The target was a bacterial DUF1508 domain-containing protein.

Target sequence: MAKFVISRSTNAQYYFTFHGDNGERMLLSEMYVTKQSAINGAGAAKAASPYDKNYSRLTASNNQPYFLLKAENGQVLGVSETYSSTYARDTAIDTMKRTAPSASIVDNT

Starting nanobody, numbered sequentially along the chain: QVQLQESGGGLVQAGGSLRLSCAASGSTDNVIMTTWYRQAPGKQREWVATMFSTGSTNYASSVEGRFTLSRDNAKNTVYLQMNSLKPEDTAVYYCNLRKLSGSYWGQGTQVTVSS

Here is the predicted structure of the unmutated complex.
Amino acid sequence: MAKFVISRSTNAQYYFTFHGDNGERMLLSEMYVTKQSAINGAGAAKAASPYDKNYSRLTASNNQPYFLLKAENGQVLGVSETYSSTYARDTAIDTMKRTAPSASIVDNT
Amino acid sequence: QVQLQESGGGLVQAGGSLRLSCAASGSTDNVIMTTWYRQAPGKQREWVATMFSTGSTNYASSVEGRFTLSRDNAKNTVYLQMNSLKPEDTAVYYCNLRKLSGSYWGQGTQVTVSS
């Protein structure tokens, strides 16, 4: 149910998203030139996802909370949506930590 | 919409220095980070360094201690100071500006480090 999805953009580049059990998008990656690079990025996000230290908790200019997921080397792998409260953001982080490590990577290209 | 222009690349001898610029124009509100990547011929694009909107910075281990990010908010420009350059730093350097909803890329600037 929870999954990383590889997609192709209108500019012929690739990206991944992470979706929770409810289908909600929780993480949006950067654009990659090749499909394999996007798959590798999703793998890195999966590997990084169990560890709280890899999440940065931030606030957007409209005061809505969001988070980043980083690789072990500090590279940002993806950016969340904004949430209505820090509780909702932190709950989403906990959900991702629990479900992303075992989630499959699905090629939707 | 955001337009990015990299500049400052060129040919330099090993041990030399260059400063790259990433100048942003257009709608620069809600920027969360600016990132430098590089791509050498036949290699995958690799992460170099990130400056967050807070001013904090992260560097890839291969460049830490040699490369330094800075910014000029009045010019909407992020700089990458590259010192102690090595031939393995030869690549096209790209900047990426990330907003919450997506990101923007520059055209890239060539850096060539000769031995």

Every structure and every effect on binding described here was computed rather than measured.

The first variant carried isoleucine in place of Phe52 in the binder's CDR2 and isoleucine in place of Leu100 in CDR3. Phe52 had rested against the target's Leu68 and Val76, and Leu100 against its Tyr66 and Thr82. The variant was predicted to outperform the starting design and became the incumbent, the design on which further edits were made. Ile52 met target Leu58, Ile100 kept the contact with Tyr66, and binder Asn58 lost a hydrogen bond to the backbone of target Gly74. These contacts did not explain the gain, and neither edit could be credited alone.

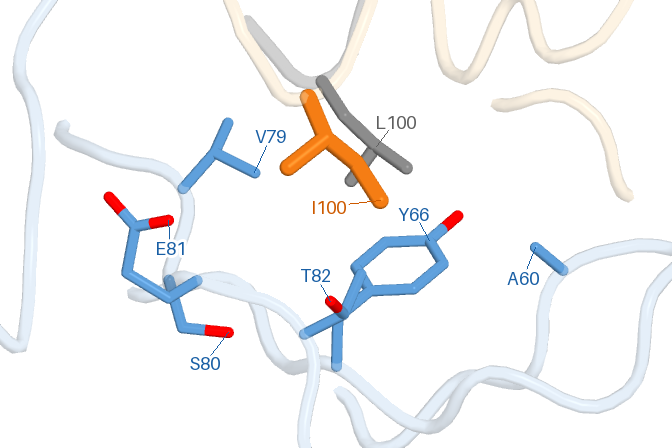
Isoleucine (orange) in place of Leu100 (gray), with target residues including Tyr66, Val79 and Thr82 in blue. In every panel, a dashed line is a polar contact in that particular model; the text counts only contacts that most of the models share.

Asparagine was next put in place of Arg98, a CDR3 residue that hydrogen-bonded to the backbone of target Leu28 and lay against Val79. In predicted binding, the advantage went to the incumbent by a wide margin. The variant could not be placed on the target with confidence. Asparagine can donate hydrogen bonds, but was probably too short to reach the same backbone.

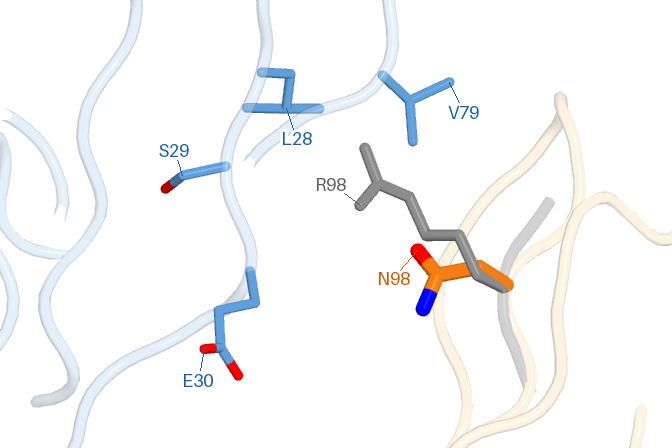
Asparagine in place of Arg98, laid onto the incumbent's pose beside target Leu28, Ser29, Glu30 and Val79.

Another variant combined serine in place of Thr54, which grazed target Leu58, with proline in place of Ile100, which leaned on target Tyr66. Taken together, the edits appeared to disfavor modelled binding strongly. Ser54 still grazed Leu58, but Pro100 left Tyr66 and only brushed target Leu28. New hydrogen bonds, from binder Ser53 to target Tyr66 and from binder Arg98 to the backbone of target Ser29, did not compensate. Proline restricts the backbone and may have reshaped CDR3, although its effect was not isolated.

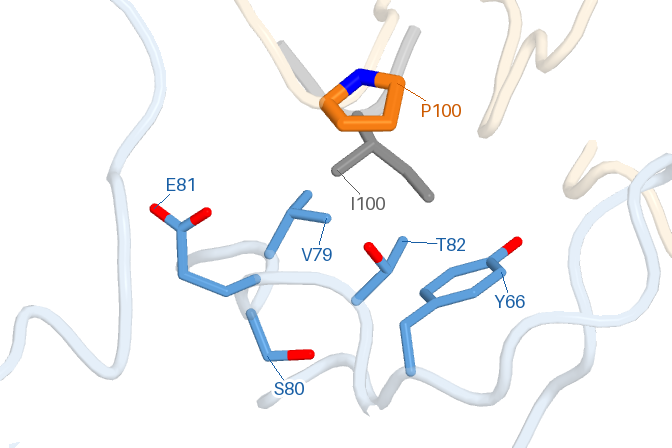
Proline in place of Ile100, with target Tyr66, Val79 and Thr82.

Phenylalanine in place of Ile52 was then paired with glycine in place of Lys99. Ile52 had contacted target Leu58, whereas Lys99 had no lasting partner on the target. This variant was predicted to underperform the incumbent severely, and no reliable complex emerged. Phenylalanine had been tolerated in the starting design, so a loosening of CDR3 by glycine was plausible, but the two effects could not be separated.

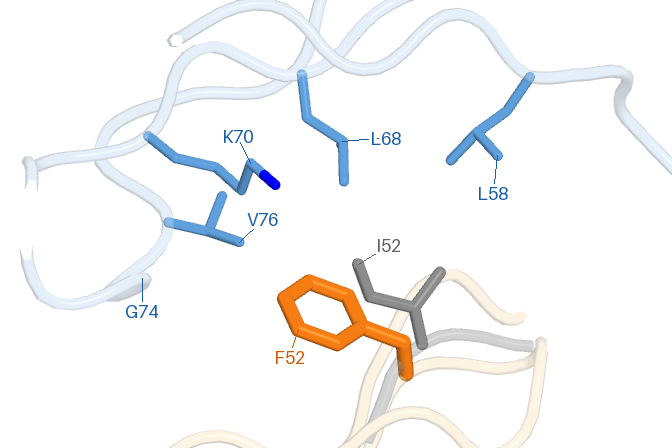
Phenylalanine in place of Ile52, with target Leu58, Leu68 and Val76.

Aspartate was tried in place of Thr50, a CDR2 residue in faint contact with target Val76. The computed comparison went heavily to the incumbent. The variant's binding geometry was uncertain. A carboxylate is costly to remove from water, and a neighboring valine would presumably have offered nothing in return.

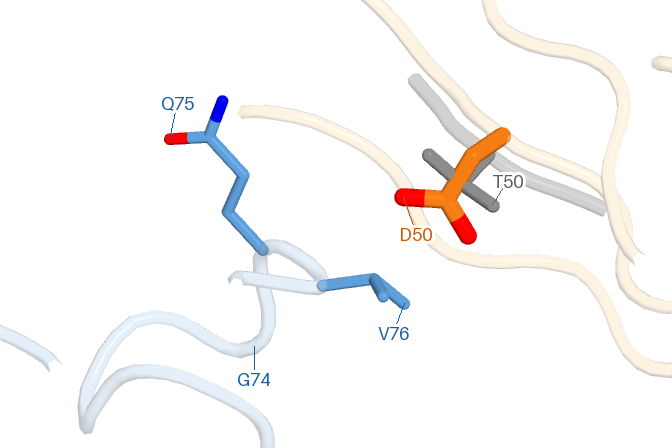
Aspartate in place of Thr50, with target Gly74, Gln75 and Val76.

In CDR1, tryptophan was put in place of Ile32, which nestled against the target's Tyr66 and Val79. Taken on its own, the edit appeared to weaken predicted binding greatly. No convincing arrangement of the two proteins was found. Hydrophobic character alone seemed insufficient, perhaps because the broad indole ring could not fit where isoleucine had.

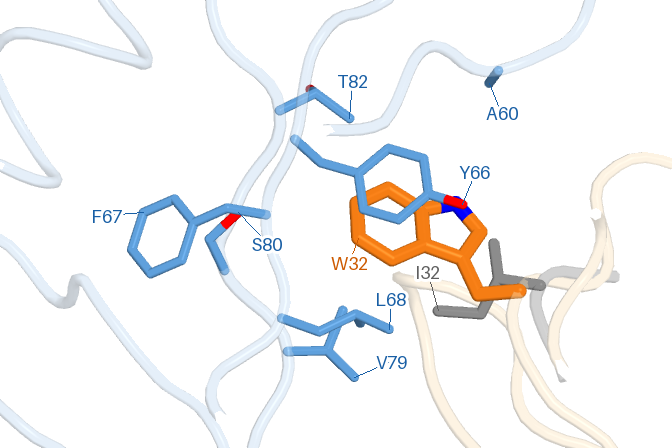
Tryptophan in place of Ile32, laid onto the incumbent's pose near target Tyr66, Leu68 and Val79.

Methionine in place of Ser101 altered a CDR3 position that just reached target Leu28. The variant was predicted to roughly match the incumbent and was not kept. Met101 skimmed the target's Arg25 and Leu28, suggesting a position at the rim where a longer side chain buried little extra surface.

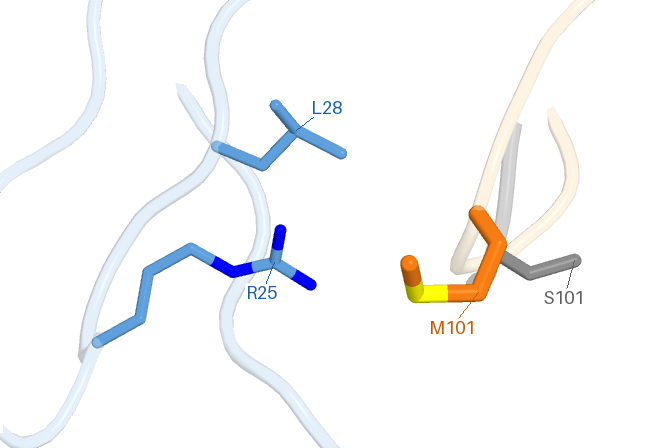
Methionine in place of Ser101, with target Arg25 and Leu28.

Aspartate in place of Ile32 came with tyrosine in place of Asn58. Ile32 had adjoined target Tyr66 and Val79, and Asn58, in CDR2, had sat against target Gly74. The incumbent held a large predicted advantage, and the variant had no dependable placement. A charge on a hydrophobic patch, a bulky ring against the target's backbone, or both could have been responsible.

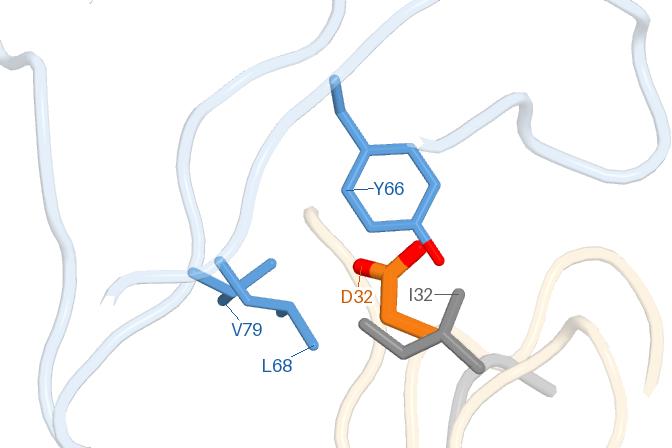
Aspartate in place of Ile32, with target Tyr66, Leu68 and Val79.

Lysine in place of Asn58 changed only the residue lying against target Gly74. By itself, this edit appeared to disfavor computed binding. Lys58 made only glancing contact with Gly74. The long, flexible chain probably settled less well than a compact amide, and its charge may have been unwelcome near target Lys70.

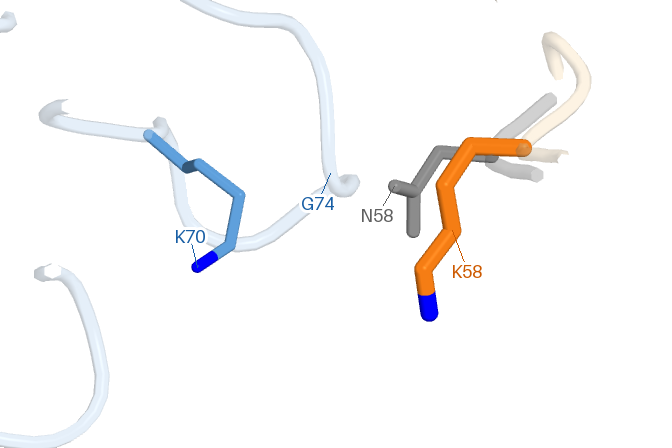
Lysine in place of Asn58, with target Lys70 and Gly74.

Threonine was put in place of Arg98, the partner of the target's Leu28 backbone and Val79. The variant was predicted to fall far short of the incumbent. As with asparagine, no trustworthy complex resulted, which supported the inference that this site required arginine's reach and perhaps its charge.

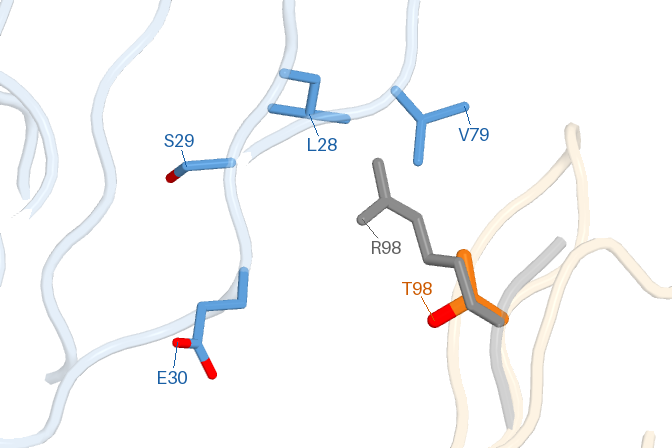
Threonine in place of Arg98, laid onto the incumbent's pose beside target Leu28, Ser29, Glu30 and Val79.

Glycine in place of Ile32 was combined with tryptophan in place of Tyr59. Ile32 had engaged target Tyr66 and Val79, while Tyr59, in CDR2, had scarcely reached target Asn73. Predicted binding favored the incumbent by far. The nanobody adopted a different pose, in which neither new residue held a steady contact. Losing the isoleucine side chain may have removed an anchor, though the tryptophan could also have contributed.

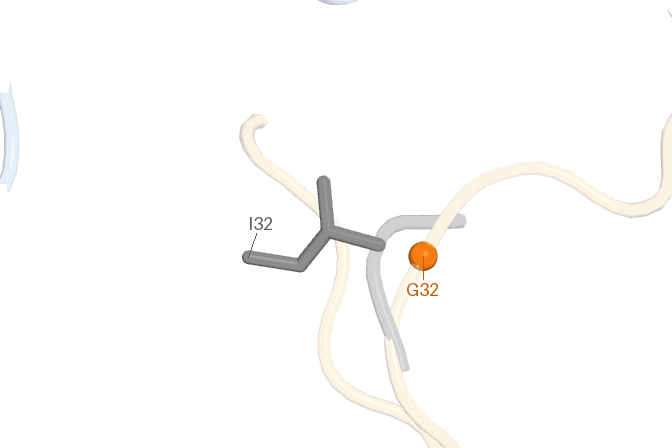
Glycine in place of Ile32, with the earlier binder laid onto the new pose and no target residue near enough to be drawn.

Leucine was tried in place of Ile52, which rested on target Leu58. Taken alone, the edit appeared to favor predicted binding, and this variant became the incumbent. Leu52 lay against target Leu68, a partner of the original phenylalanine. Leucine and isoleucine are isomers, so the likely cause was shape: branching one carbon farther from the backbone may have suited this hydrophobic patch better.

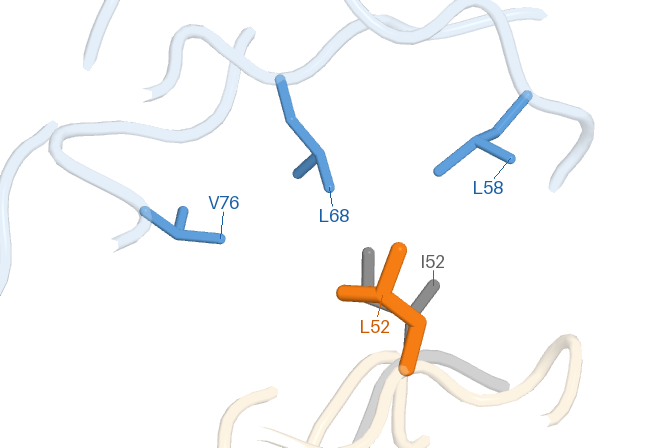
Leucine in place of Ile52, with target Leu58, Leu68 and Val76.

Phenylalanine was then put in place of Ile100, which in the new incumbent touched both Tyr66 and Thr82 of the target. The variant was computed to perform about as well as the incumbent and was not carried forward. Phe100 kept those partners and added target Ala60 and Val79. The site apparently had room for a ring, but the contacts did not explain why broader packing brought no gain.

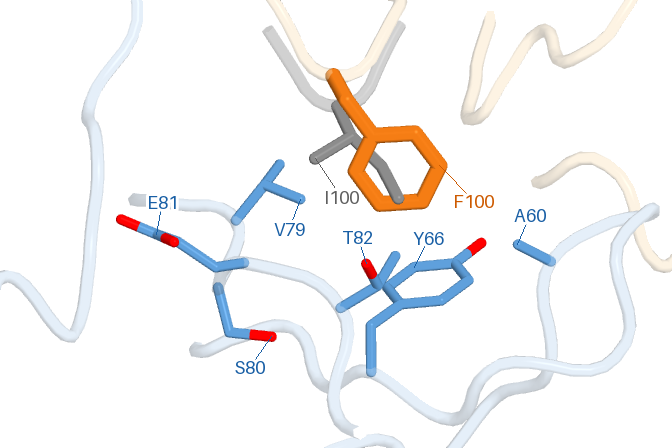
Phenylalanine in place of Ile100, with target Ala60, Tyr66, Val79 and Thr82.

Phenylalanine in place of Ile100 recurred alongside threonine in place of Val31. Ile100 had met target Tyr66 and Thr82, while Val31, in CDR1, had no persistent target contact. The predicted result was roughly a tie, and the incumbent stayed. Phe100 made the same contacts as before and Thr31 found no steady partner, suggesting that this similarly sized replacement mattered little.

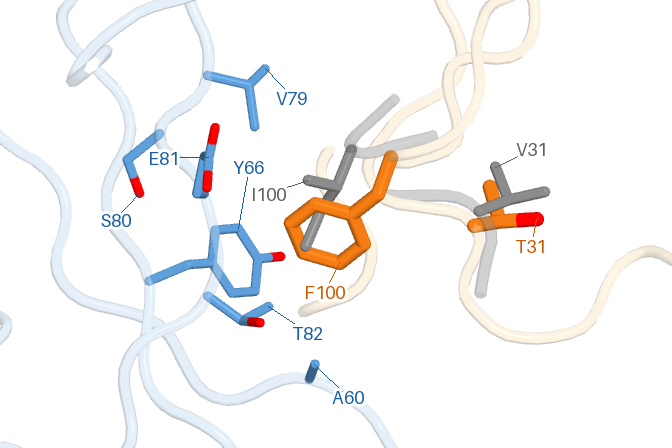
Phenylalanine in place of Ile100 and threonine in place of Val31, with target Ala60, Tyr66, Val79 and Thr82.

Tyrosine in place of Asn30 changed a CDR1 residue that hydrogen-bonded to target Ser61. On its own, the edit appeared highly unfavorable to modelled binding. Tyr30 lay against target Asn62, and the bond to Ser61 was gone. The ring probably held its hydroxyl too far out to stand in for the short amide.

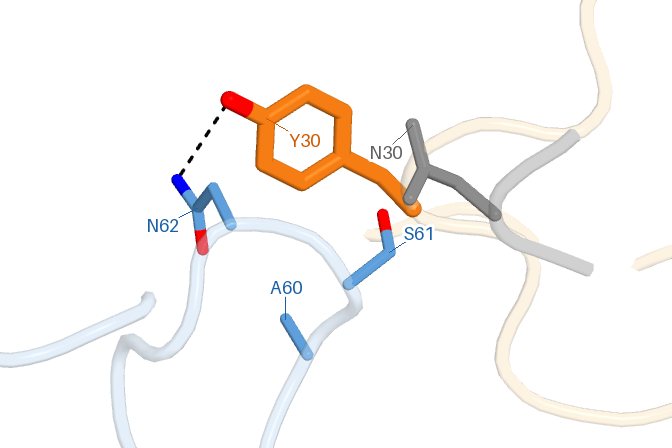
Tyrosine in place of Asn30, with target Ala60, Ser61 and Asn62.

Tyrosine in place of Met33, in CDR1, was joined by serine in place of Asn58. The old residues had rested on target Val76 and Gly74, respectively. The variant was predicted to underperform the incumbent. Both contacts nevertheless persisted, and Ser58 added a hydrogen bond to the Gly74 backbone. The contacts therefore did not account for the decline, which could not be assigned to either edit.

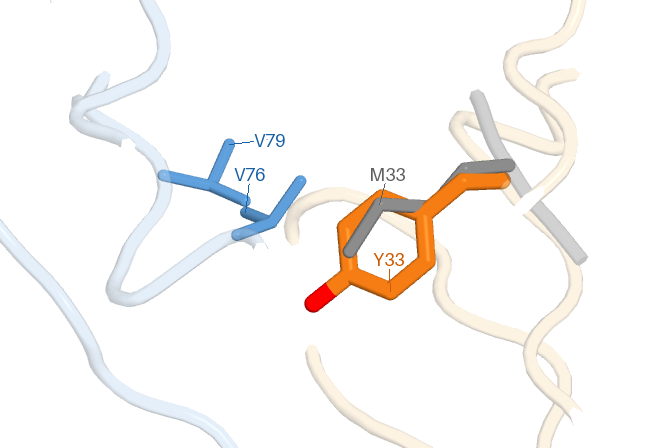
Tyrosine in place of Met33, with target Val76 and Val79.

Methionine in place of Ile32 and tryptophan in place of Met33 altered neighbors that together covered target Tyr66, Val79 and Val76. The computed advantage lay overwhelmingly with the incumbent. No well-defined complex was obtained. A more flexible chain beside a much larger one may have spoiled the fit of CDR1, though their separate effects were unknown.

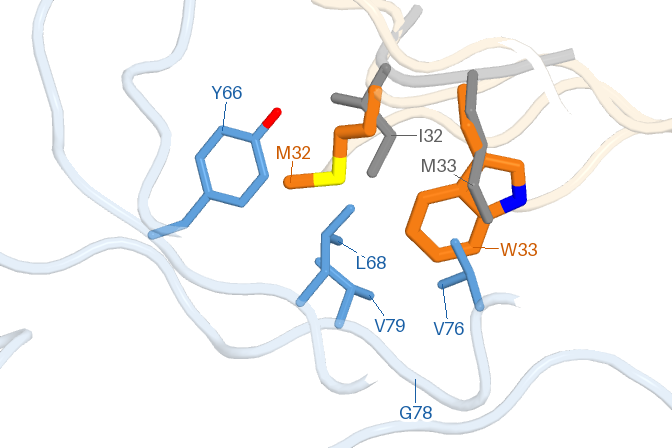
Tryptophan in place of Met33 and methionine in place of Ile32, with target Tyr66, Leu68, Val76 and Val79.

Alanine was put in place of both Met33, which contacted target Val76, and Asn58, which contacted target Gly74. Together, the edits appeared to reduce predicted binding sharply. Ala33 had no steady contact, Ala58 still met Gly74, and binder Asn30 gained packing against target Ser61 and a hydrogen bond to its backbone. The lost contact with Val76 was a plausible cause, but was not tested alone.

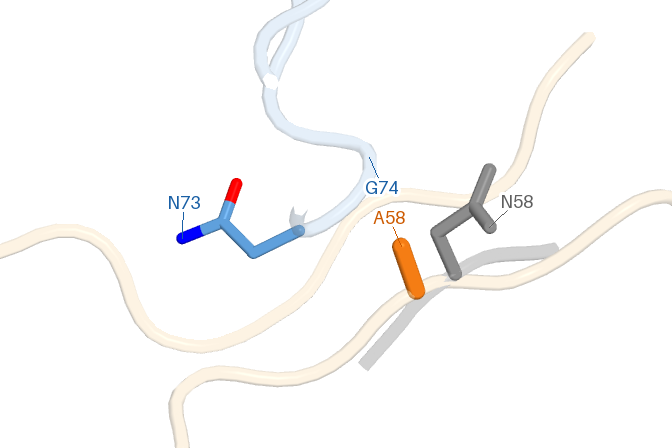
Alanine in place of Asn58, with target Asn73 and Gly74.

Isoleucine in place of Arg98 was paired with alanine in place of Ser101. Arg98 had bonded to the backbone of target Leu28 and lain along Val79, while Ser101 had only brushed Leu28. The variant was predicted to trail the incumbent by a long way and could not be positioned reliably. Isoleucine's side chain cannot form a hydrogen bond, and the result resembled those of the single edits at position 98, although a contribution from alanine was not excluded.

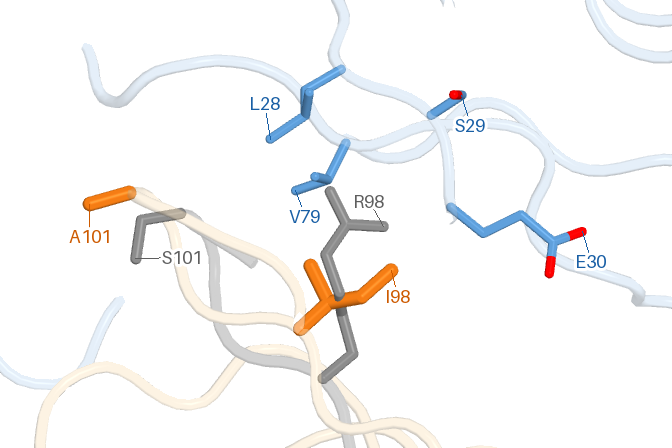
Isoleucine in place of Arg98 and alanine in place of Ser101, with target Leu28, Ser29, Glu30 and Val79.

The best design overall carried leucine in place of Phe52 and isoleucine in place of Leu100. It was predicted to bind far better than the starting nanobody, and its interface was modelled with moderate confidence.

Final sequence: QVQLQESGGGLVQAGGSLRLSCAASGSTDNVIMTTWYRQAPGKQREWVATMLSTGSTNYASSVEGRFTLSRDNAKNTVYLQMNSLKPEDTAVYYCNLRKISGSYWGQGTQVTVSS

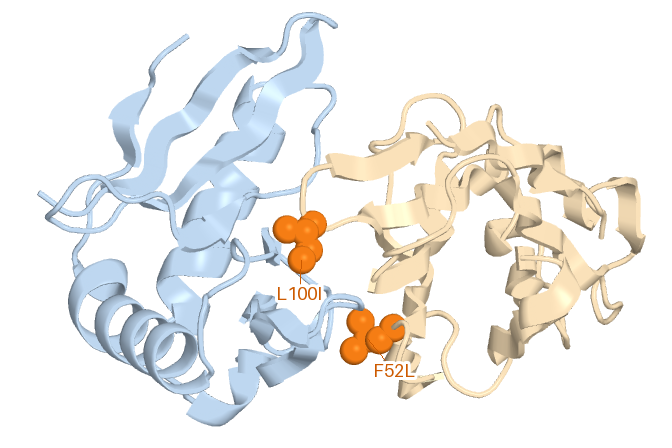
The final complex, with the target in pale blue, the binder in pale orange and the binder's changed side chains, Leu52 and Ile100, as orange spheres.

The predictions favored a binder that covered the target's hydrophobic surface with medium-sized nonpolar side chains: Ile32 on target Tyr66 and Val79, Met33 on target Val76, Leu52 on target Leu68, and Ile100 on target Tyr66 and Thr82. Leucine was preferred to isoleucine at position 52, while position 100 also accepted phenylalanine. Among the binder's polar residues, they favored the long Arg98 reaching the backbone of target Leu28, the short Asn30 bonding to target Ser61, and the compact Asn58 against target Gly74. In the binder's framework, Tyr37 hydrogen-bonded to target Glu30 and Trp47 lay across target Asn73, Gly74 and Gln75, though neither was varied.

The predictions argued against shortening Arg98, placing large rings at binder positions 30 or 32, and introducing aspartate at 50 or lysine at 58. With less certainty, because the edits came in pairs, they also discouraged other replacements of Ile32, changes to Met33, and proline at 100 or glycine at 99. Additional contacts alone did not ensure better predicted binding, which seemed to depend more on side chains whose length and shape fitted their sites.